# Designing an antibody against a STAS/SEC14 domain

Our target was a STAS/SEC14 domain-containing protein from Flavobacteriaceae, or possibly one domain of it. The site combined two loop segments with neighbouring helices, offering acidic, aromatic and aliphatic side chains to an antibody Fv.

The target sequence: MGMFKYYNQPHAEIFIFDDFLIKQVKEGQLISYEETEKLKELLDKHFKNKKVAYIANRVHSFSINPMVYKEAEKIPNLIAVAIIPGSESMRANAEFEKKFYSKPYGIFDSLTDAVKWVKGILDKENSNNK

The starting antibody: VH: QVQLQESGPGLVKPSETLSLTCTVSGFSISGSELHWVRQAPGKGLEWLGVIASGGQTAYNTPFTSRLTISVDTSKNQFSLKLSSVTAADTAVYYCARLNPYFEFHWGQGTLVTVSS VL: EIVLTQSPDFQSVTPKEKVTITCRASQSIKIVLHWYQQKPDQSPKLLIKHANELLSGIPSRFSGSGSGTDFTLTINSLEAEDAATYYCQQSYTSRYTFGQGTKLEIK

Backbone model:
Amino acid sequence: MGMFKYYNQPHAEIFIFDDFLIKQVKEGQLISYEETEKLKELLDKHFKNKKVAYIANRVHSFSINPMVYKEAEKIPNLIAVAIIPGSESMRANAEFEKKFYSKPYGIFDSLTDAVKWVKGILDKENSNNK
Amino acid sequence: QVQLQESGPGLVKPSETLSLTCTVSGFSISGSELHWVRQAPGKGLEWLGVIASGGQTAYNTPFTSRLTISVDTSKNQFSLKLSSVTAADTAVYYCARLNPYFEFHWGQGTLVTVSS
Amino acid sequence: EIVLTQSPDFQSVTPKEKVTITCRASQSIKIVLHWYQQKPDQSPKLLIKHANELLSGIPSRFSGSGSGTDFTLTINSLEAEDAATYYCQQSYTSRYTFGQGTKLEIK
């Protein structure tokens, strides 16, 4: 299944697929609650009443306020977060951020592994709903 | 025990650069969100800017052309430089560290006077 | 830029009275508003985070409420030690702003 929609927002590029999205934050950004609200709007627009996974492909250097994960876990249809860190320091940051998110959260070396993992969770969630 | 201490000259001439250093103890400055806030005499708090754990900065809009915040992890210090100062920049300057649970630890503040 | 407007600027109050301070944001900041207390010659002290979360060690007479654009700090039965200036502050965006402050004095 190919990409359904592309958004180029001031802070990030977002690639919408059938049951997951990929977000690539731009160089030098500071991510806080406002940016999380923009993500919620896209989830409501494209995934209303549908389970979705979020994939962060971290190709650029940026900072994130980890408390935004407490807001993200309140999104009922967001079932998993996958992080692909672009460096050892980004991996360390992702490991620290994991402490703030209670739903499934995985850290991967490649987009292929991240997609495989989120697809496994989505398949499990859909089977349990039968 | 977490402590932050501002240091720098208490008097700066107009048109010069105000330079302050915050020395931190009781935690590693690496991975911290570090802020500068000022308060002119008898006035309210004014947020100046932040340097985040990844080294990214954000500055209050009026200061974007004059303000630089930087970090020196080897000395456990972070600094503020404010160029082209005027009397309006006279204030108590605070450094502060924000932990991930949104709890600020503040320095004592240092008064900087801009006077010819 | 998100502007925070506090009311009142100043209030002279009697001990044991209930005090209400308001903060209005120029746009919705959800619940991402915080309250600080500052006594003369002291650094600001965080009282309440995220609109209504009272910090550990802060007396229960302090409470916060609100969401969106309208927020309230309440001191239920004021004590003499509560004489201070109070500020609201938002961190909804990465560029923080403070309200102009509310000074409370004891009669």

Nothing was measured in a lab: every structure and outcome here was computed. Numbering ran sequentially along each chain, without an antibody scheme.

At the start, VH Q56 lay against target G28, L30 and F62 and hydrogen-bonded to S61 and S63. CDR-H3 reached target F96 and F100. VL Y92 rested on target Y33, E34 and E37, while VL K30 formed a salt bridge with E37. This design was our first lead.

## Mutant 1

So, VL N52D + L55Q versus the current lead: predicted binding was about the same. Neither CDR-L2 position held a steady target contact before or after, which may explain why added charge and polarity mattered little. We kept the starting design.

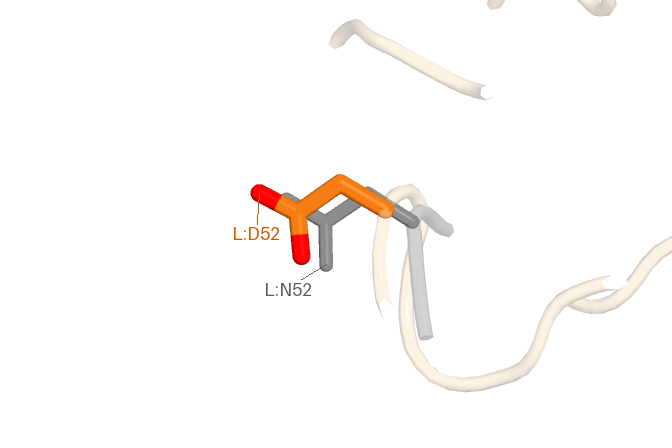
VL N52D, with the old side chain gray and the new one orange; target residues, otherwise blue, were too distant to draw. The close-ups each come from a single predicted structure, whose polar contacts are dashed; some don't hold up in repeat predictions, and the text doesn't count them.

## Mutant 2

For VH A52L + G54S with VL H50Q, predicted affinity fell sharply. Both small CDR-H2 residues had grazed target S63, and VL H50 had hydrogen-bonded to target Y33. Larger side chains may have crowded the target loop, but the mutant could not be placed reliably, so the cause stayed open.

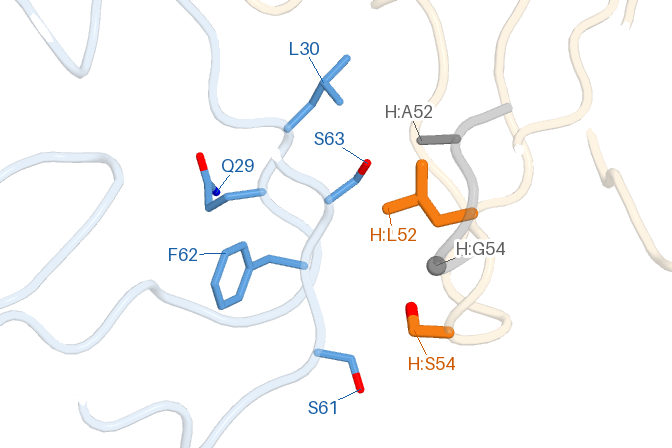
VH A52L + G54S beside target Q29, L30 and S61 to S63.

## Mutant 3

What VH Y101A + VL V32Q did to predicted binding was strengthen it. In CDR-H3, alanine gave up the tyrosine's packing against target F100. In CDR-L1, glutamine lay against target Y33 as valine had, and its amide may have suited that polar ring. Yet VL H50 and S91 lost their hydrogen bonds, so the contacts did not explain the gain. This mutant became the current lead.

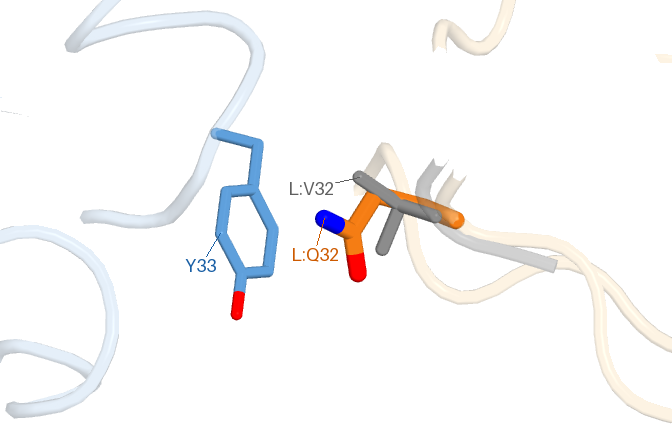
VL V32Q beside target Y33.

## Mutant 4

Against the current lead, VH A52S + S53G with VL S91N was predicted to bind far more weakly. VH A52 had skimmed target L30 and S63, VL S91 had skimmed target S32 and Y33, and VH S53 had no stable contact. No trustworthy complex emerged; tight space or altered loop shape were possible reasons.

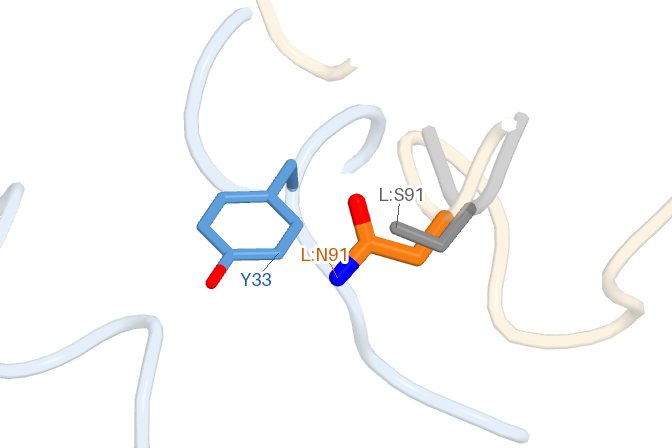
VL S91N beside target Y33.

## Mutant 5

With VH G54N + Q56S and VL Y92R, computed affinity went far down, and the binding position became uncertain. The glycine's backbone had hydrogen-bonded to target S63, the glutamine had bridged both target loops, and the tyrosine had covered target Y33, E34 and E37. Serine was probably too short to make that bridge, though any of the replacements could have hurt.

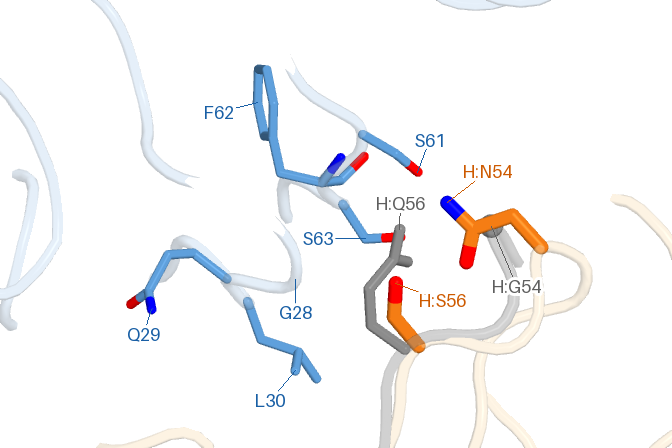
VH Q56S + G54N, overlaid on the earlier pose, near target G28 to L30 and S61 to S63.

## Mutant 6

What VL N52D + L55Q did, this time on mutant 3, was leave predicted binding about as it was. Both CDR-L2 positions again lacked lasting contact with the target, and the current lead stood.

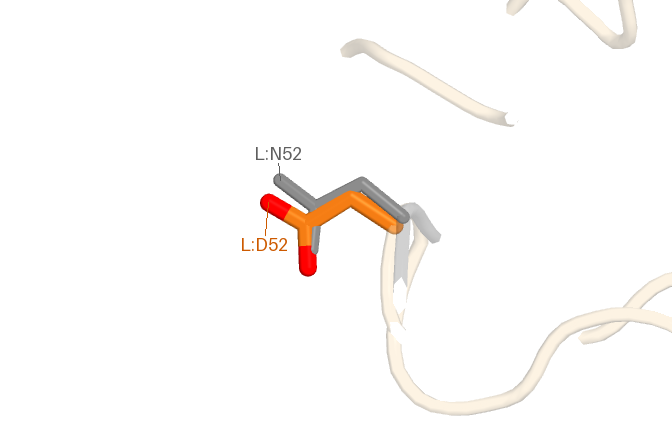
VL N52D, with no target residue close enough to draw.

## Mutant 7

So, VH G31N + VL Q32M versus the current lead: the mutant was expected to bind more weakly. VH position 31, in CDR-H1, engaged nothing steadily in either form. Methionine still leaned on target Y33, but VL K30 lost its packing against target E37. Removing the amide may have unsettled CDR-L1, although the replacements were not tested separately.

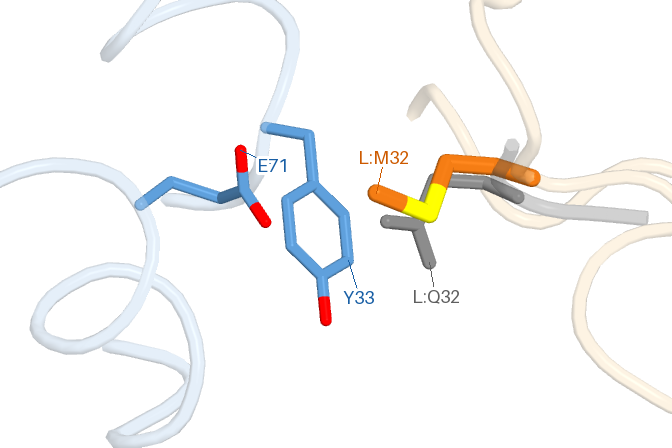
VL Q32M with target Y33 and E71.

## Mutant 8

For VH E103D + VL L55Q, predicted affinity went up. Neither position touched the target consistently before or after, so the contacts offered no explanation. VL L55Q had appeared in two neutral mutants, which hinted that the shorter acid in CDR-H3 mattered, perhaps by adjusting that loop. Both replacements entered the current lead.

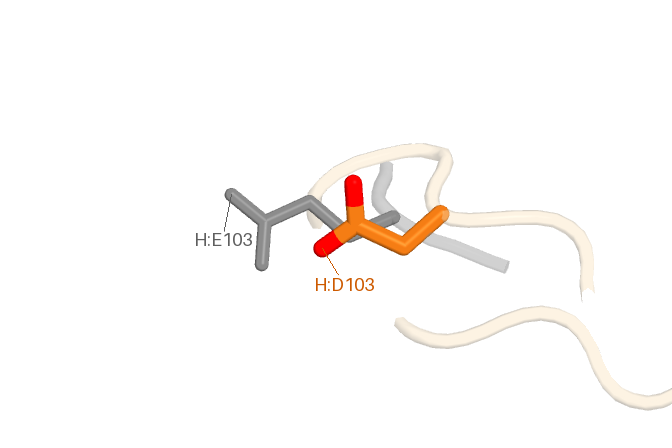
VH E103D, with no target residue close enough to draw.

## Mutant 9

What VH T57W + VL S94V did to modelled binding was weaken it greatly, leaving no dependable pose. Both positions had bordered target L30: the CDR-H2 threonine brushed it, while the CDR-L3 serine packed against it and hydrogen-bonded to its backbone. Valine offered no hydroxyl, and tryptophan may have been too bulky.

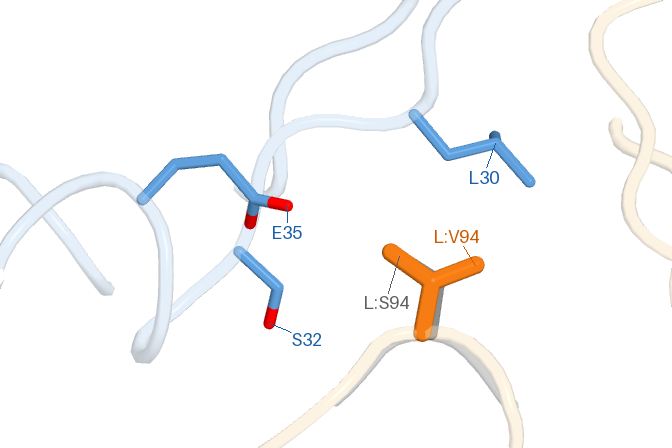
VL S94V, overlaid on the earlier pose, near target L30, S32 and E35.

## Mutant 10

Compared with the current lead, VH E33Q with VL A51T + N52D was predicted to bind about equally. These CDR-H1 and CDR-L2 positions made no persistent contact in either design, consistent with so little change. The mutant was set aside.

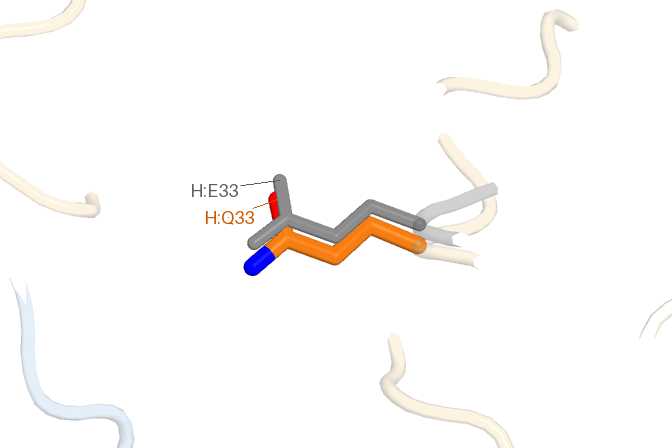
VH E33Q, with no target residue close enough to draw.

## Mutant 11

For VL K30N + T93H + S94T, predicted affinity dropped steeply, and the antibody sat differently. VL position 30 traded its salt bridge with target E37 for a hydrogen bond to target E41, and VL position 93 moved from target E34 to P10. The new threonine preserved serine's contacts with target L30. Losing a positive charge beside an acidic helix was a plausible cause, but it was not isolated.

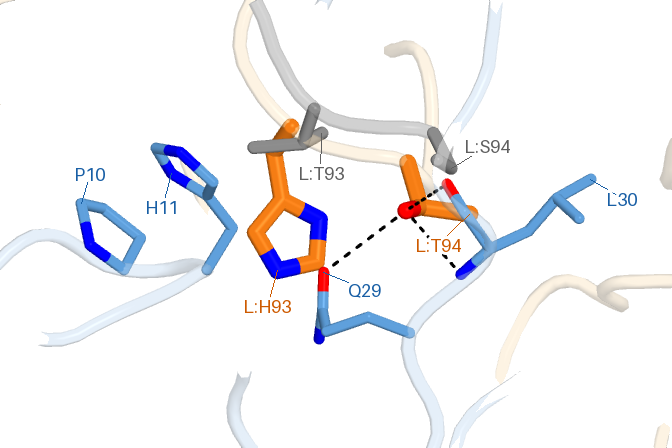
VL S94T + T93H near target P10, H11, Q29 and L30, with the old binder overlaid on the new pose.

## Mutant 12

What VH P100G + VL S94K did to predicted binding was weaken it severely. The CDR-H3 proline had rested on target P66, and the serine had held target L30. Glycine may have loosened its loop, and lysine may have outgrown the serine's space, but no convincing complex was available to check.

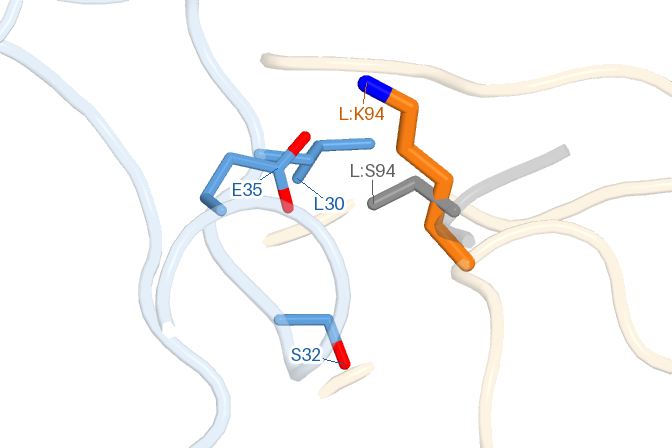
VL S94K near target L30, S32 and E35.

## Mutant 13

So, VH G31N + E33Q with VL N52D versus the current lead: the mutant was predicted to bind more tightly. Two previously idle CDR-H1 positions engaged, with VH N31 packing against target F96 and VH Q33 hydrogen-bonding to target S63. VL D52 stayed uninvolved. VH A101 and F102 gained packing on target M67 and P66 respectively, while VH Q56 lost its packing on S63.

Each CDR-H1 replacement had appeared earlier without making these contacts, so the two amides may have depended on each other or on their surroundings. All three replacements joined the current lead.

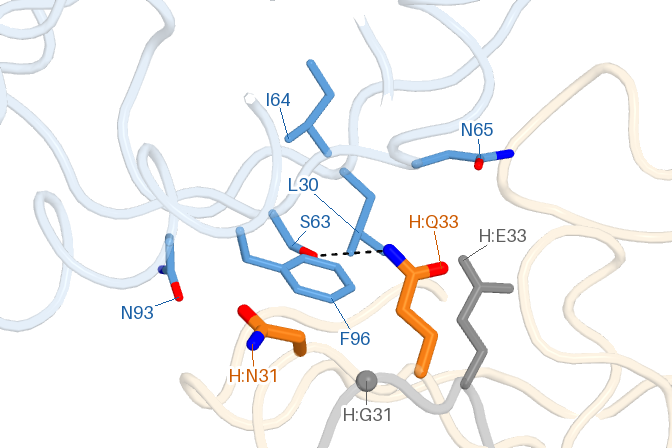
VH E33Q + G31N with target L30, S63 to N65, N93 and F96.

## Mutant 14

With VH F102Y and VL Q27L + Y92L, computed affinity fell a long way, and no pose was credible. VH F102 had sat against target P66 and F96, a nonpolar patch that might disfavor a hydroxyl. VL Q27 had only grazed target E34. VL Y92 had packed along that helix with backbone hydrogen bonds to target Y33 and E34, and its ring may have positioned those bonds in a way leucine could not.

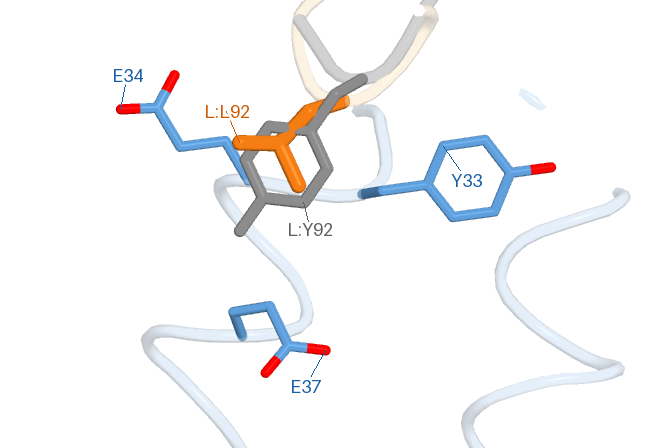
VL Y92L beside target Y33, E34 and E37.

## Mutant 15

What VH T57S + VL S94R did to expected binding was weaken it markedly. Arginine still packed against target L30 and gained a salt bridge with target E35, but the hydrogen bond to the L30 backbone disappeared. VH S57 remained a marginal contact. CDR-H3 packing also shifted toward VH P100, as VH A101 lost target M67 and VH F102 lost target P66. The new charge pair apparently could not offset these changes.

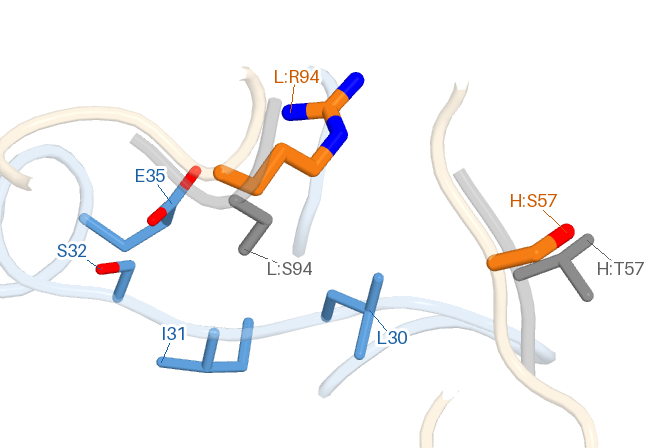
VL S94R + VH T57S near target L30, I31, S32 and E35.

## Mutant 16

Against the current lead, VH N31G + D103E, a double reversion, was predicted to bind more weakly. Glycine lost the contact with target F96, while VH position 103 remained out of steady contact. VH A101 and F102 again let go of target M67 and P66. This supported keeping VH N31 and D103, without separating their contributions.

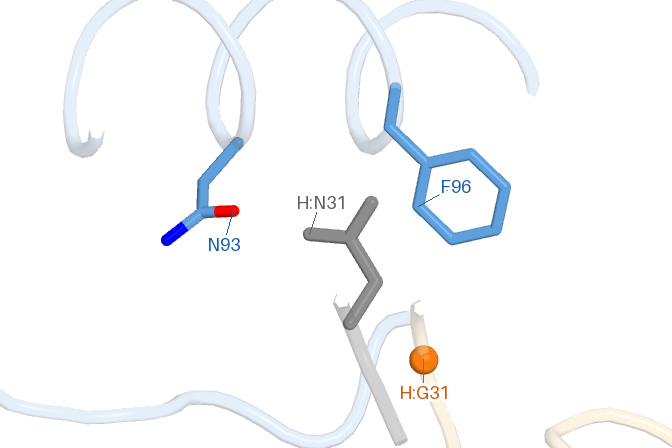
VH N31G near target N93 and F96.

## Mutant 17

For VH T57M + A58F, predicted affinity was far lower, and the antibody found no reliable position. Both CDR-H2 residues had lightly touched target L30. Extra bulk may have hurt, but the smaller VH S57 had also appeared in a poor mutant, so size alone was not an established explanation.

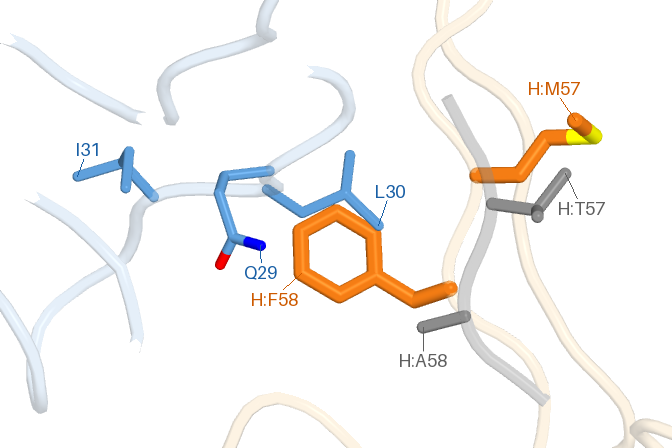
VH A58F + T57M, overlaid on the earlier pose, near target Q29, L30 and I31.

## What the predictions favored

The best design was mutant 13, predicted to bind far better than the start. It carried VH G31N + E33Q + Y101A + E103D and VL V32Q + N52D + L55Q.

Its sequence: VH: QVQLQESGPGLVKPSETLSLTCTVSGFSISNSQLHWVRQAPGKGLEWLGVIASGGQTAYNTPFTSRLTISVDTSKNQFSLKLSSVTAADTAVYYCARLNPAFDFHWGQGTLVTVSS VL: EIVLTQSPDFQSVTPKEKVTITCRASQSIKIQLHWYQQKPDQSPKLLIKHADELQSGIPSRFSGSGSGTDFTLTINSLEAEDAATYYCQQSYTSRYTFGQGTKLEIK

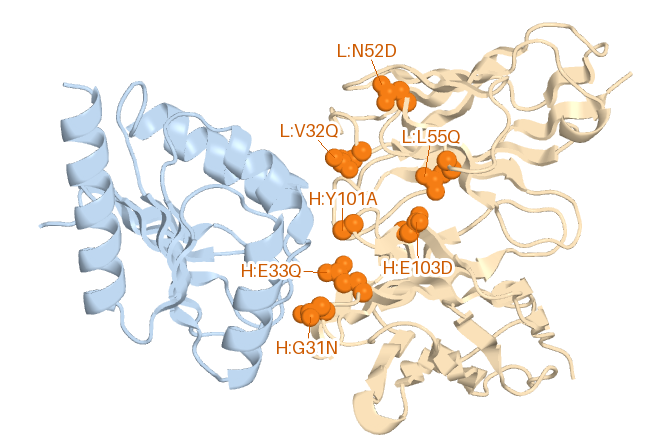
The final complex, with the target pale blue, the binder pale orange and side chains changed from the start as orange spheres.

Along the target's acidic helix, the predictions favored a positive VL K30 opposite E37, an aromatic VL Y92 across Y33, E34 and E37, and a polar VL Q32 against Y33. At the target loops, they favored a small, hydrogen-bonding VL S94 beside L30, and long amides at VH Q56 and Q33 reaching target S61 and S63. The nonpolar target patch of P66, M67 and F96 was covered by an aromatic VH F102, a small VH A101 and the amide of VH N31, with VH D103 perhaps helping indirectly.

The predictions disfavored mutants that altered CDR-H2, removed VL K30 or Y92, or replaced VL S94, even when a new salt bridge formed. Because replacements always came in groups, these preferences remained inferences. Together, they pointed to preserving the close fit around target L30 and the acidic helix while adding contacts from CDR-H1 and CDR-H3.